# Editing a minibinder against an ArsR family regulator

The target is a bacterial transcriptional regulator of the ArsR family. Its binding site is helical and mixes hydrophobic side chains with charged and polar ones.

Target sequence: MVHHMENRGASLDTAFHALADPTRRAVIHRLMTGPKAVKELAEPFDMGLPAFLKHLRVLEDSGLIATGKSGRVRTCSIRPQRLLEVETWLSEQRALWRAGADRLAAYVENQMTEDDDA

Starting binder, 92 residues in three helices: SHNLEQIAEYLIRGTELLEELLSLAEEYMKEHKDNPEVRRKLIEVYKKYKGKIYDKMDKIAAKEGDLMAQLEKFNRILEDMAEELREVVKNA

Folding the sequences together gives this model.
């Protein structure tokens, strides 16, 4: 089904999967304004910290965020290049639609011209 | 709320459907090259759907309305066209 994501490597597959969850999308949204401590990120979500950390692990494994430590503070930051890859892939798919529709139109309309000349 | 993975699946499906439509049009026009009535009916199906296809692509690019509903409707338009092309040949 998603063979074009395989052509861009397995990381696109995992990025799409990671973004398929509303909690993980909300985390990404909050990180758009800059890095945040993990405990700060977790506060608005009605779940335990272990459950929240599973979401972060999915996001980190997909390349959408990076985590780091300074002393005892664990922070998260967005990795914007992965999001740009997702956006680019989606844009490329819509360009493929236009090209496909244009090829169909070109073929059929050439057939119309041949029939009109008869 | 929409699911990004499902969006990707709809996008890929649309590309596949457009390639299928070209293949059907090529196959049926060649198969019936000496049958003006079948060729005319195939062209009529194309004319019926051309505007719908381009209009929907434009609306999706302009981000009009609910994205998932628009993607689903786009694919339905293409599926309906493929079905009508097949019906022309089946009834010929």
């Amino acid at each position: 089904m998603v063979h074009h994501m395989e052509n861009r490597g397995a990381s696109l597959d995992t990025a799409f999967h990671a973004l398929a969850d509303p909690t993980r999308r909300a985390v990404i949204h909050r990180l758009m304004t800059g890095p945040k401590a993990v405990k700060e990120l977790a506060e608005p979500f009605d779940m335990g910290l272990p459950a929240f950390l599973k979401h972060l692990r999915v996001l980190e494994d997909s390349g959408l965020i990076a985590t780091g430590k300074s002393g005892r503070v664990r922070t998260c930051s967005i990795r914007p290049q992965r999001l740009l890859e997702v956006e680019t892939w989606l844009s490329e798919q819509r360009a493929l639609w236009r090209a496909g529709a244009d090829r169909l139109a070109a073929y059929v309309e050439n057939q119309m011209t041949e029939d009109d000349d008869a | 709320s929409h699911n990004l993975e499902q969006i990707a699946e709809y996008l890929i499906r649309g590309t596949e459907l457009l390639e299928e439509l070209l293949s059907l049009a090529e196959e049926y026009m060649k198969e019936h090259k000496d049958n003006p009535e079948v060729r005319r009916k195939l062209i009529e199906v194309y004319k019926k759907y051309k505007g719908k296809i381009y209009d929907k692509m434009d609306k999706i690019a302009a981000k009009e309305g609910d994205l998932m509903a628009q993607l689903e409707k786009f694919n339905r338009i293409l599926e309906d066209m493929a079905e009508e092309l097949r019906e022309v040949v089946k009834n010929a």

The site includes a patch around the target's Phe16 and Arg25, and a long stretch running from Val86 past Trp97 and Tyr107 to Asp115. All structures and binding outcomes here are computed, so read them as predictions rather than measurements.

## 1. L4M, L11H, E26V

With L4M, L11H and E26V, the design is more likely to bind than the start, by the model, and becomes the current lead. The binder's His11 keeps leucine's contacts with the target's Gln93 and Trp97, reaches Trp89 and Leu90, and hydrogen-bonds to Arg94. Binder positions 4 and 26 keep their partners. Histidine's polar ring plausibly suits these mixed surroundings, though its effect is not isolated.

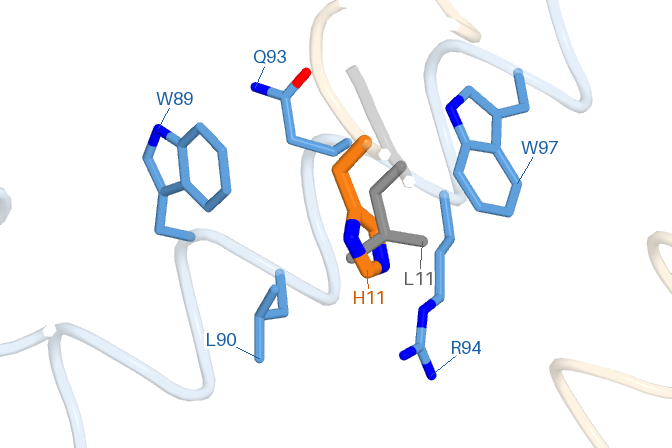
L11H near the target's Trp89, Arg94 and Trp97, with the old side chain gray, the new one orange and target residues blue. Each close-up shows one of several predicted models, with close polar atoms joined by dashes; the text follows the consensus of the predictions, so the two can differ.

## 2. T15M, Y54R, M57E, I60G

Together, T15M, Y54R, M57E and I60G are predicted to weaken binding greatly. The model cannot place this binder reliably, so only the old contacts offer clues. In the current lead, Thr15, Met57 and Ile60 all meet the target's Trp97, while Tyr54 hydrogen-bonds to the target's Ala101 and Asp102. The edits may strip away both hydrophobic cover and hydrogen bonds.

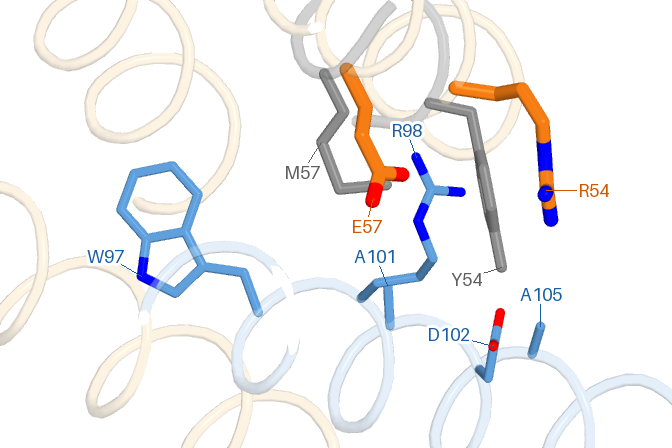
Y54R and M57E with the target's Trp97, Arg98, Ala101 and Asp102.

## 3. L18R, L22I, K50V

L18R, L22I and K50V leave the design far less likely to bind, by the model, and its placement is again uncertain. The binder's Leu18 had rested against the target's Trp97 and Ala101, probably a poor setting for a charge. Valine also cannot reproduce the salt bridge from the binder's Lys50 to the target's Glu109.

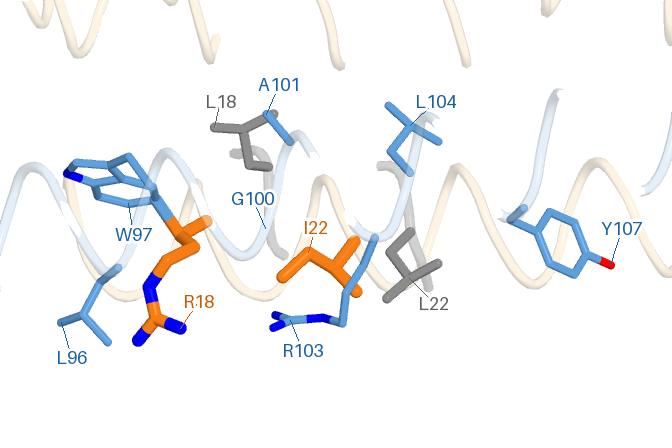
L22I and L18R with the target's Trp97, Ala101, Leu104 and Tyr107.

## 4. Y46H

Y46H alone leaves predicted binding about the same and is not kept. The smaller ring still touches the target's Ala105 and Val108 but loses Leu104 and the hydrogen bond to Glu109. Meanwhile the binder's Met81 picks up the target's Leu104, which may compensate.

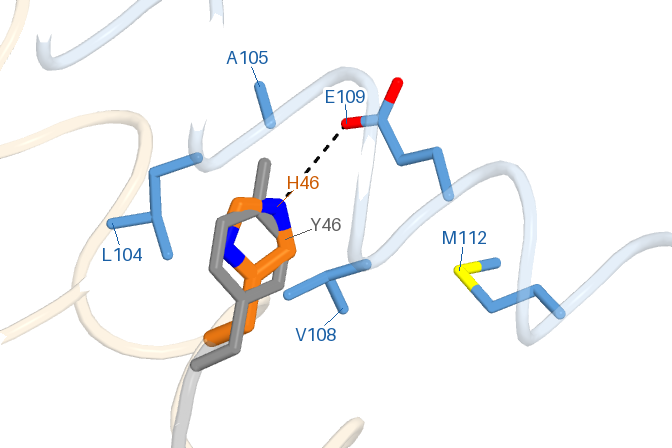
Y46H beside the target's Leu104, Ala105, Val108 and Glu109.

## 5. I12V, L21E, A25P

The modelled interface deteriorates with I12V, L21E and A25P. The binder's Val12 still meets the target's Trp89, but glutamate at binder position 21 abandons leucine's contact with the target's Leu104. The new proline does touch Leu104, yet it lacks a backbone NH and may distort the helix. Nearby, the binder's Leu22 loses the target's Tyr107.

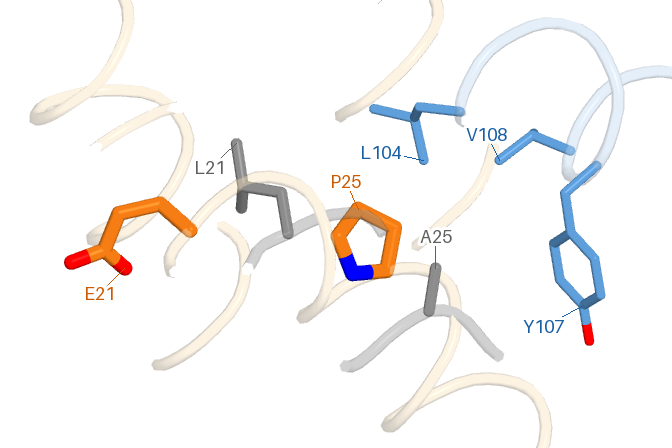
A25P and L21E with the target's Leu104, Tyr107 and Val108.

## 6. M4L, A8I, H11L, R39K

Combining M4L, A8I, H11L and R39K is predicted to weaken binding. Restoring leucine at binder position 11 leaves only the target's Trp97 as a partner, and the hydrogen bond to Arg94 disappears. The binder's Leu4 loses the target's Phe16, and the new lysine keeps the salt bridge to the target's Asp115 without the hydrogen bond to Gln111. Any of these losses could contribute.

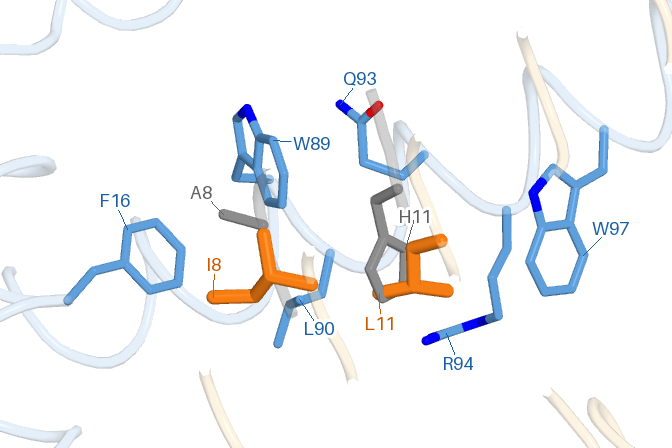
H11L and A8I with the target's Phe16, Trp89, Arg94 and Trp97.

## 7. I12Q

The single edit I12Q improves the modelled interface and joins the current lead. Glutamine lies against the target's Trp89 as isoleucine did, and the binder's Leu21 loses the target's Leu104. The gain belongs to this edit, but these contacts do not explain it.

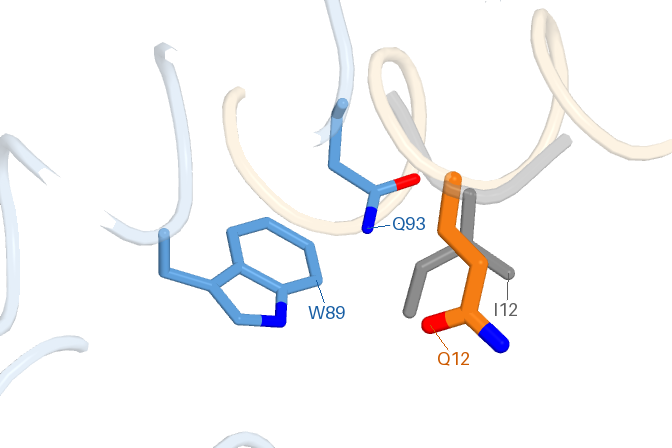
I12Q beside the target's Trp89 and Gln93.

## 8. T15I, L22M, I60L, F74I

T15I, L22M, I60L and F74I make the modelled interface deteriorate sharply. The binder's Thr15 had hydrogen-bonded to the target's Gln93 and Trp97; isoleucine touches both but has no hydroxyl to offer. The binder's Met22 and Met57 also lose the target's Arg103 and Trp97, respectively, so the cause may be shared.

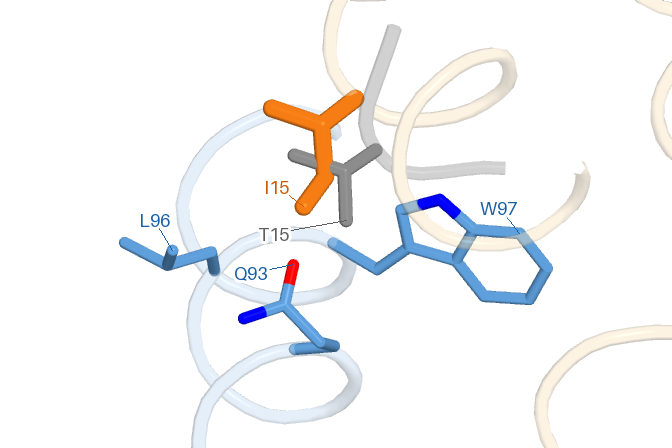
T15I with the target's Gln93, Leu96 and Trp97.

## 9. M29F

With M29F, the design is about as likely to bind as before, by the model, and the current lead keeps methionine. Phenylalanine retains the target's Tyr107 and Gln111 and adds Val108, while the binder's Leu22 and Tyr46 lose the target's Leu104. Gains and losses may simply cancel.

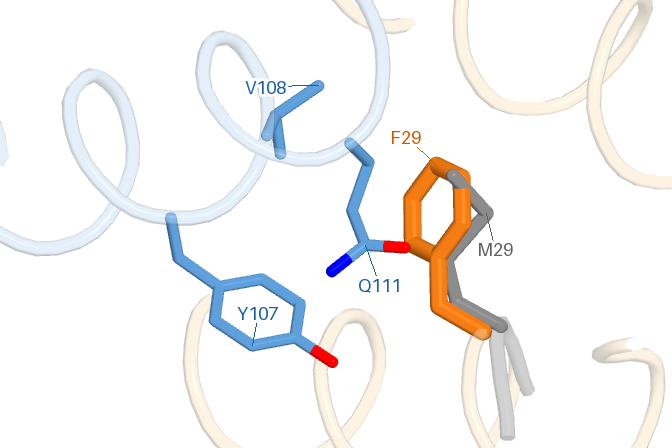
M29F beside the target's Tyr107, Val108 and Gln111.

## 10. T15K

On its own, T15K is predicted to weaken binding. Lysine maintains contact with the target's Leu96 but forfeits the hydrogen bonds to Gln93 and Trp97. Because nothing else is edited, this is good evidence that binder position 15 matters, probably because threonine holds a hydroxyl at a suitable distance.

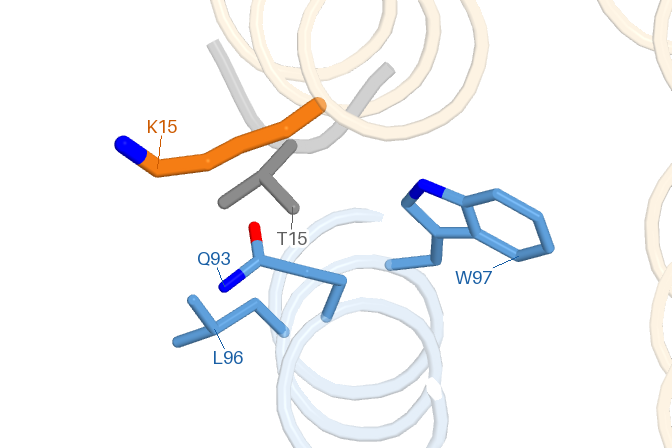
T15K with the target's Gln93, Leu96 and Trp97.

## 11. E5A, I60L, F74W

The design carrying E5A, I60L and F74W is less likely to bind, by the model. Alanine gives up glutamate's hydrogen bond to the target's His17 and only grazes that patch. The binder's Leu60 and Trp74 both still meet the target's Trp97, though their different shapes may disturb the fit around it.

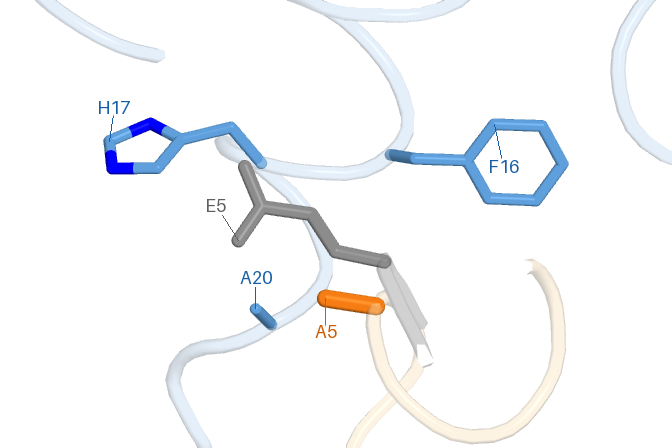
E5A near the target's Phe16, His17 and Ala20.

## 12. I7V, E9K, Y46H, V89A

I7V, E9K, Y46H and V89A are predicted to strengthen binding, and all enter the current lead. The binder's Val7 settles against the target's Leu90, which isoleucine only brushed. Elsewhere, the binder's Ser1 gains a hydrogen bond to the target's Arg25, and its Met81 reaches the target's Leu104.

Y46H was neutral alone, so the gain presumably involves the other edits or their combination. The binder's Lys9 and Ala89 have no lasting target contact, and any effect of theirs is probably indirect.

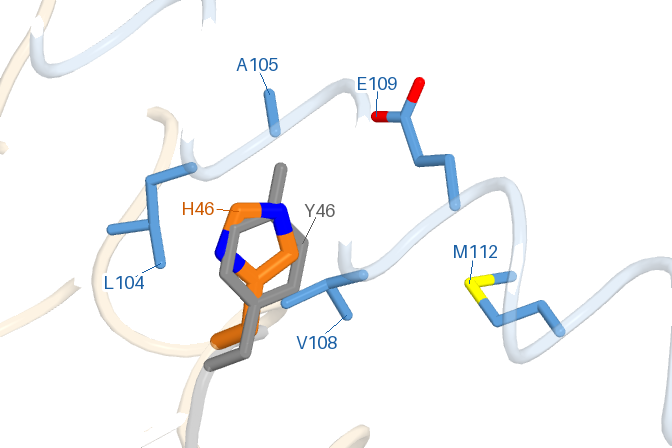
Y46H with the target's Leu104, Ala105, Val108 and Glu109.

## 13. E5Q, A25Y, M29I, R39T

After E5Q, A25Y, M29I and R39T, the modelled interface deteriorates. The new tyrosine lies more fully against the target's Leu104, Tyr107 and Val108, but the isoleucine loses Tyr107. Threonine at binder position 39, short and uncharged, gives up arginine's bonds to the target's Gln111 and Asp115. These losses may outweigh the added packing.

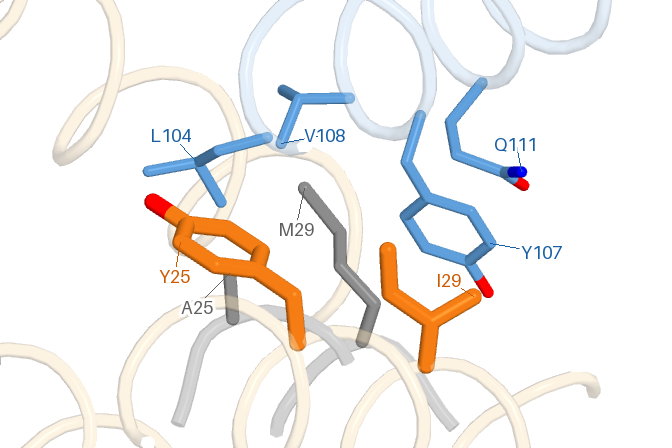
A25Y and M29I with the target's Leu104, Tyr107, Val108 and Gln111.

## 14. N3S, M4L, H11Y

N3S, M4L and H11Y produce a design much less likely to bind, by the model. The binder's Tyr11 preserves histidine's interactions and adds the target's Trp89, so its contacts do not explain the drop. The losses cluster at the binder's N-terminus, which slackens against the target's Ala20, leaves Phe16 and no longer hydrogen-bonds to Arg25.

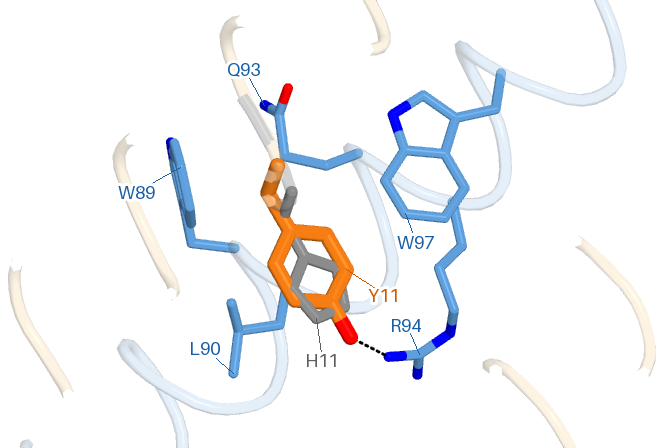
H11Y among the target's Trp89, Gln93, Arg94 and Trp97.

## 15. M4F, M29I, R39K, H46I

Predicted binding weakens with M4F, M29I, R39K and H46I. Phenylalanine extends methionine's reach to the target's Ala20 and Val86, and lysine retains the bonds to Gln111 and Asp115. However, the binder's Ile46 loses the target's Ala105, and its Ser1 and His2 release the target's Arg25. The bulky ring may displace the N-terminus.

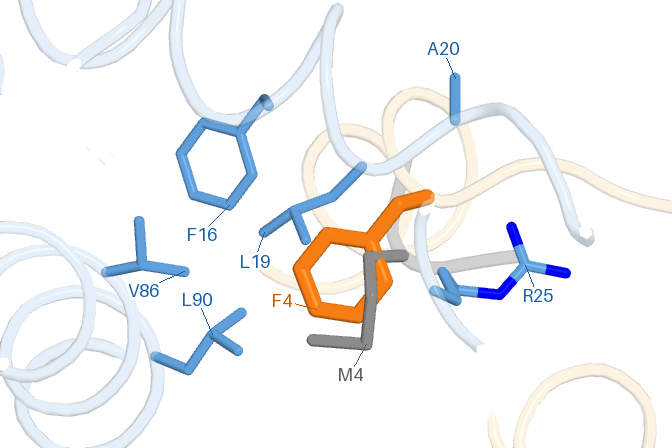
M4F with the target's Phe16, Leu19, Ala20, Arg25 and Val86.

## 16. N3S, H11Y, F74Y

The set N3S, H11Y and F74Y is predicted to weaken binding severely. Both tyrosines keep their predecessors' contacts, but the binder's N-terminal hydrogen bonds to the target's Arg25 vanish again. Design 14 shares N3S and H11Y, which casts suspicion on that pair without separating them.

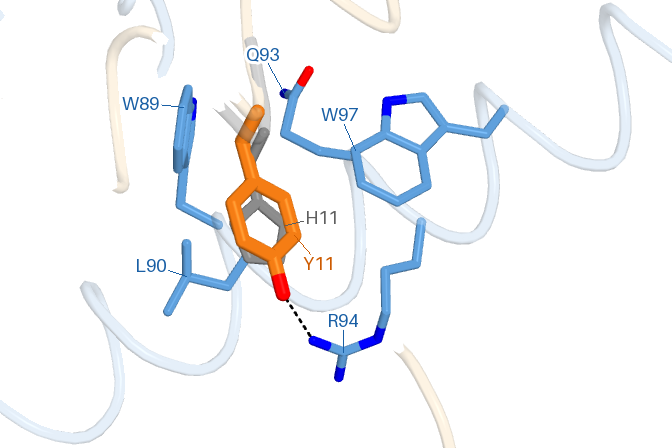
H11Y beside the target's Trp89, Leu90, Arg94 and Trp97.

## 17. A8Y, T15H, A25M, I43W

With A8Y, T15H, A25M and I43W, the modelled interface deteriorates greatly. The larger side chains add contacts, including a hydrogen bond from the binder's Tyr8 to the target's Asp13. Yet the binder's His15 lacks threonine's hydrogen bonds to the target's Gln93 and Trp97. That loss echoes designs 8 and 10, and crowding may add to it.

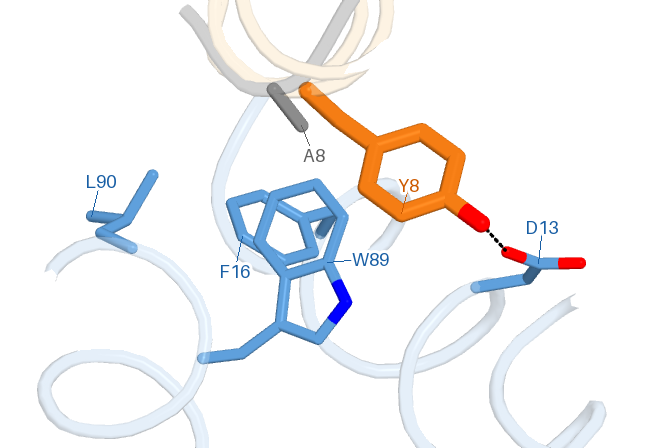
A8Y near the target's Asp13, Phe16 and Trp89.

## What this target wants from a binder

Design 12 is the best overall and, by the model, far more likely to bind than the start. It carries L4M, I7V, E9K, L11H, I12Q, E26V, Y46H and V89A.

Final sequence: SHNMEQVAKYHQRGTELLEELLSLAVEYMKEHKDNPEVRRKLIEVHKKYKGKIYDKMDKIAAKEGDLMAQLEKFNRILEDMAEELREVAKNA

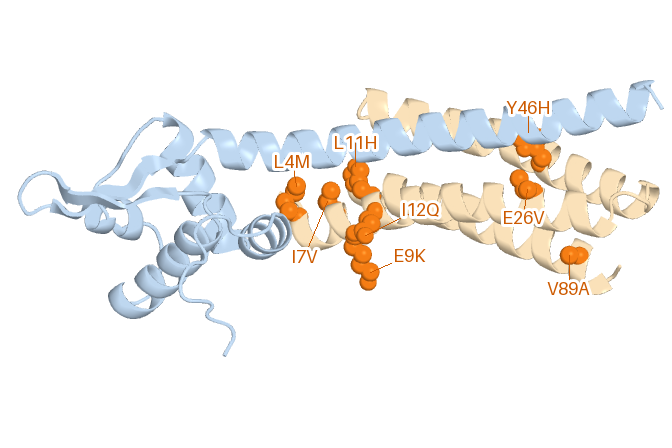
The final complex, with the target pale blue, the binder pale orange and side chains that differ from the start as orange spheres.

The predictions favor hydrophobic cover for the target's Trp97, supplied by the binder's Leu18, Met57, Ile60, Leu71 and Phe74, with hydrogen bonds from His11 and Thr15 alongside. Single edits support threonine over lysine at binder position 15 and glutamine over isoleucine at position 12. Most other preferences are inferred from grouped edits or retained contacts.

Along the target's Leu104, Tyr107 and Val108, the favored binder surface is largely nonpolar, including Leu22, Val26 and Met29, with some latitude at positions 29 and 46. The binder's Arg39, Lys50 and Asp58 complement the target's Asp115, Glu109 and Arg98, respectively, and its Tyr54 hydrogen-bonds to the target's Asp102. At the other end, the predictions favor the binder's Met4 against the target's Phe16 and Leu19, with the N-terminus held against Arg25.

They disfavor designs that put charges in hydrophobic positions, introduce proline or glycine into the contacting helices, or pair N3S with H11Y. Larger side chains often add contacts here without improving predicted binding, so check what each edit displaces as well as what it reaches.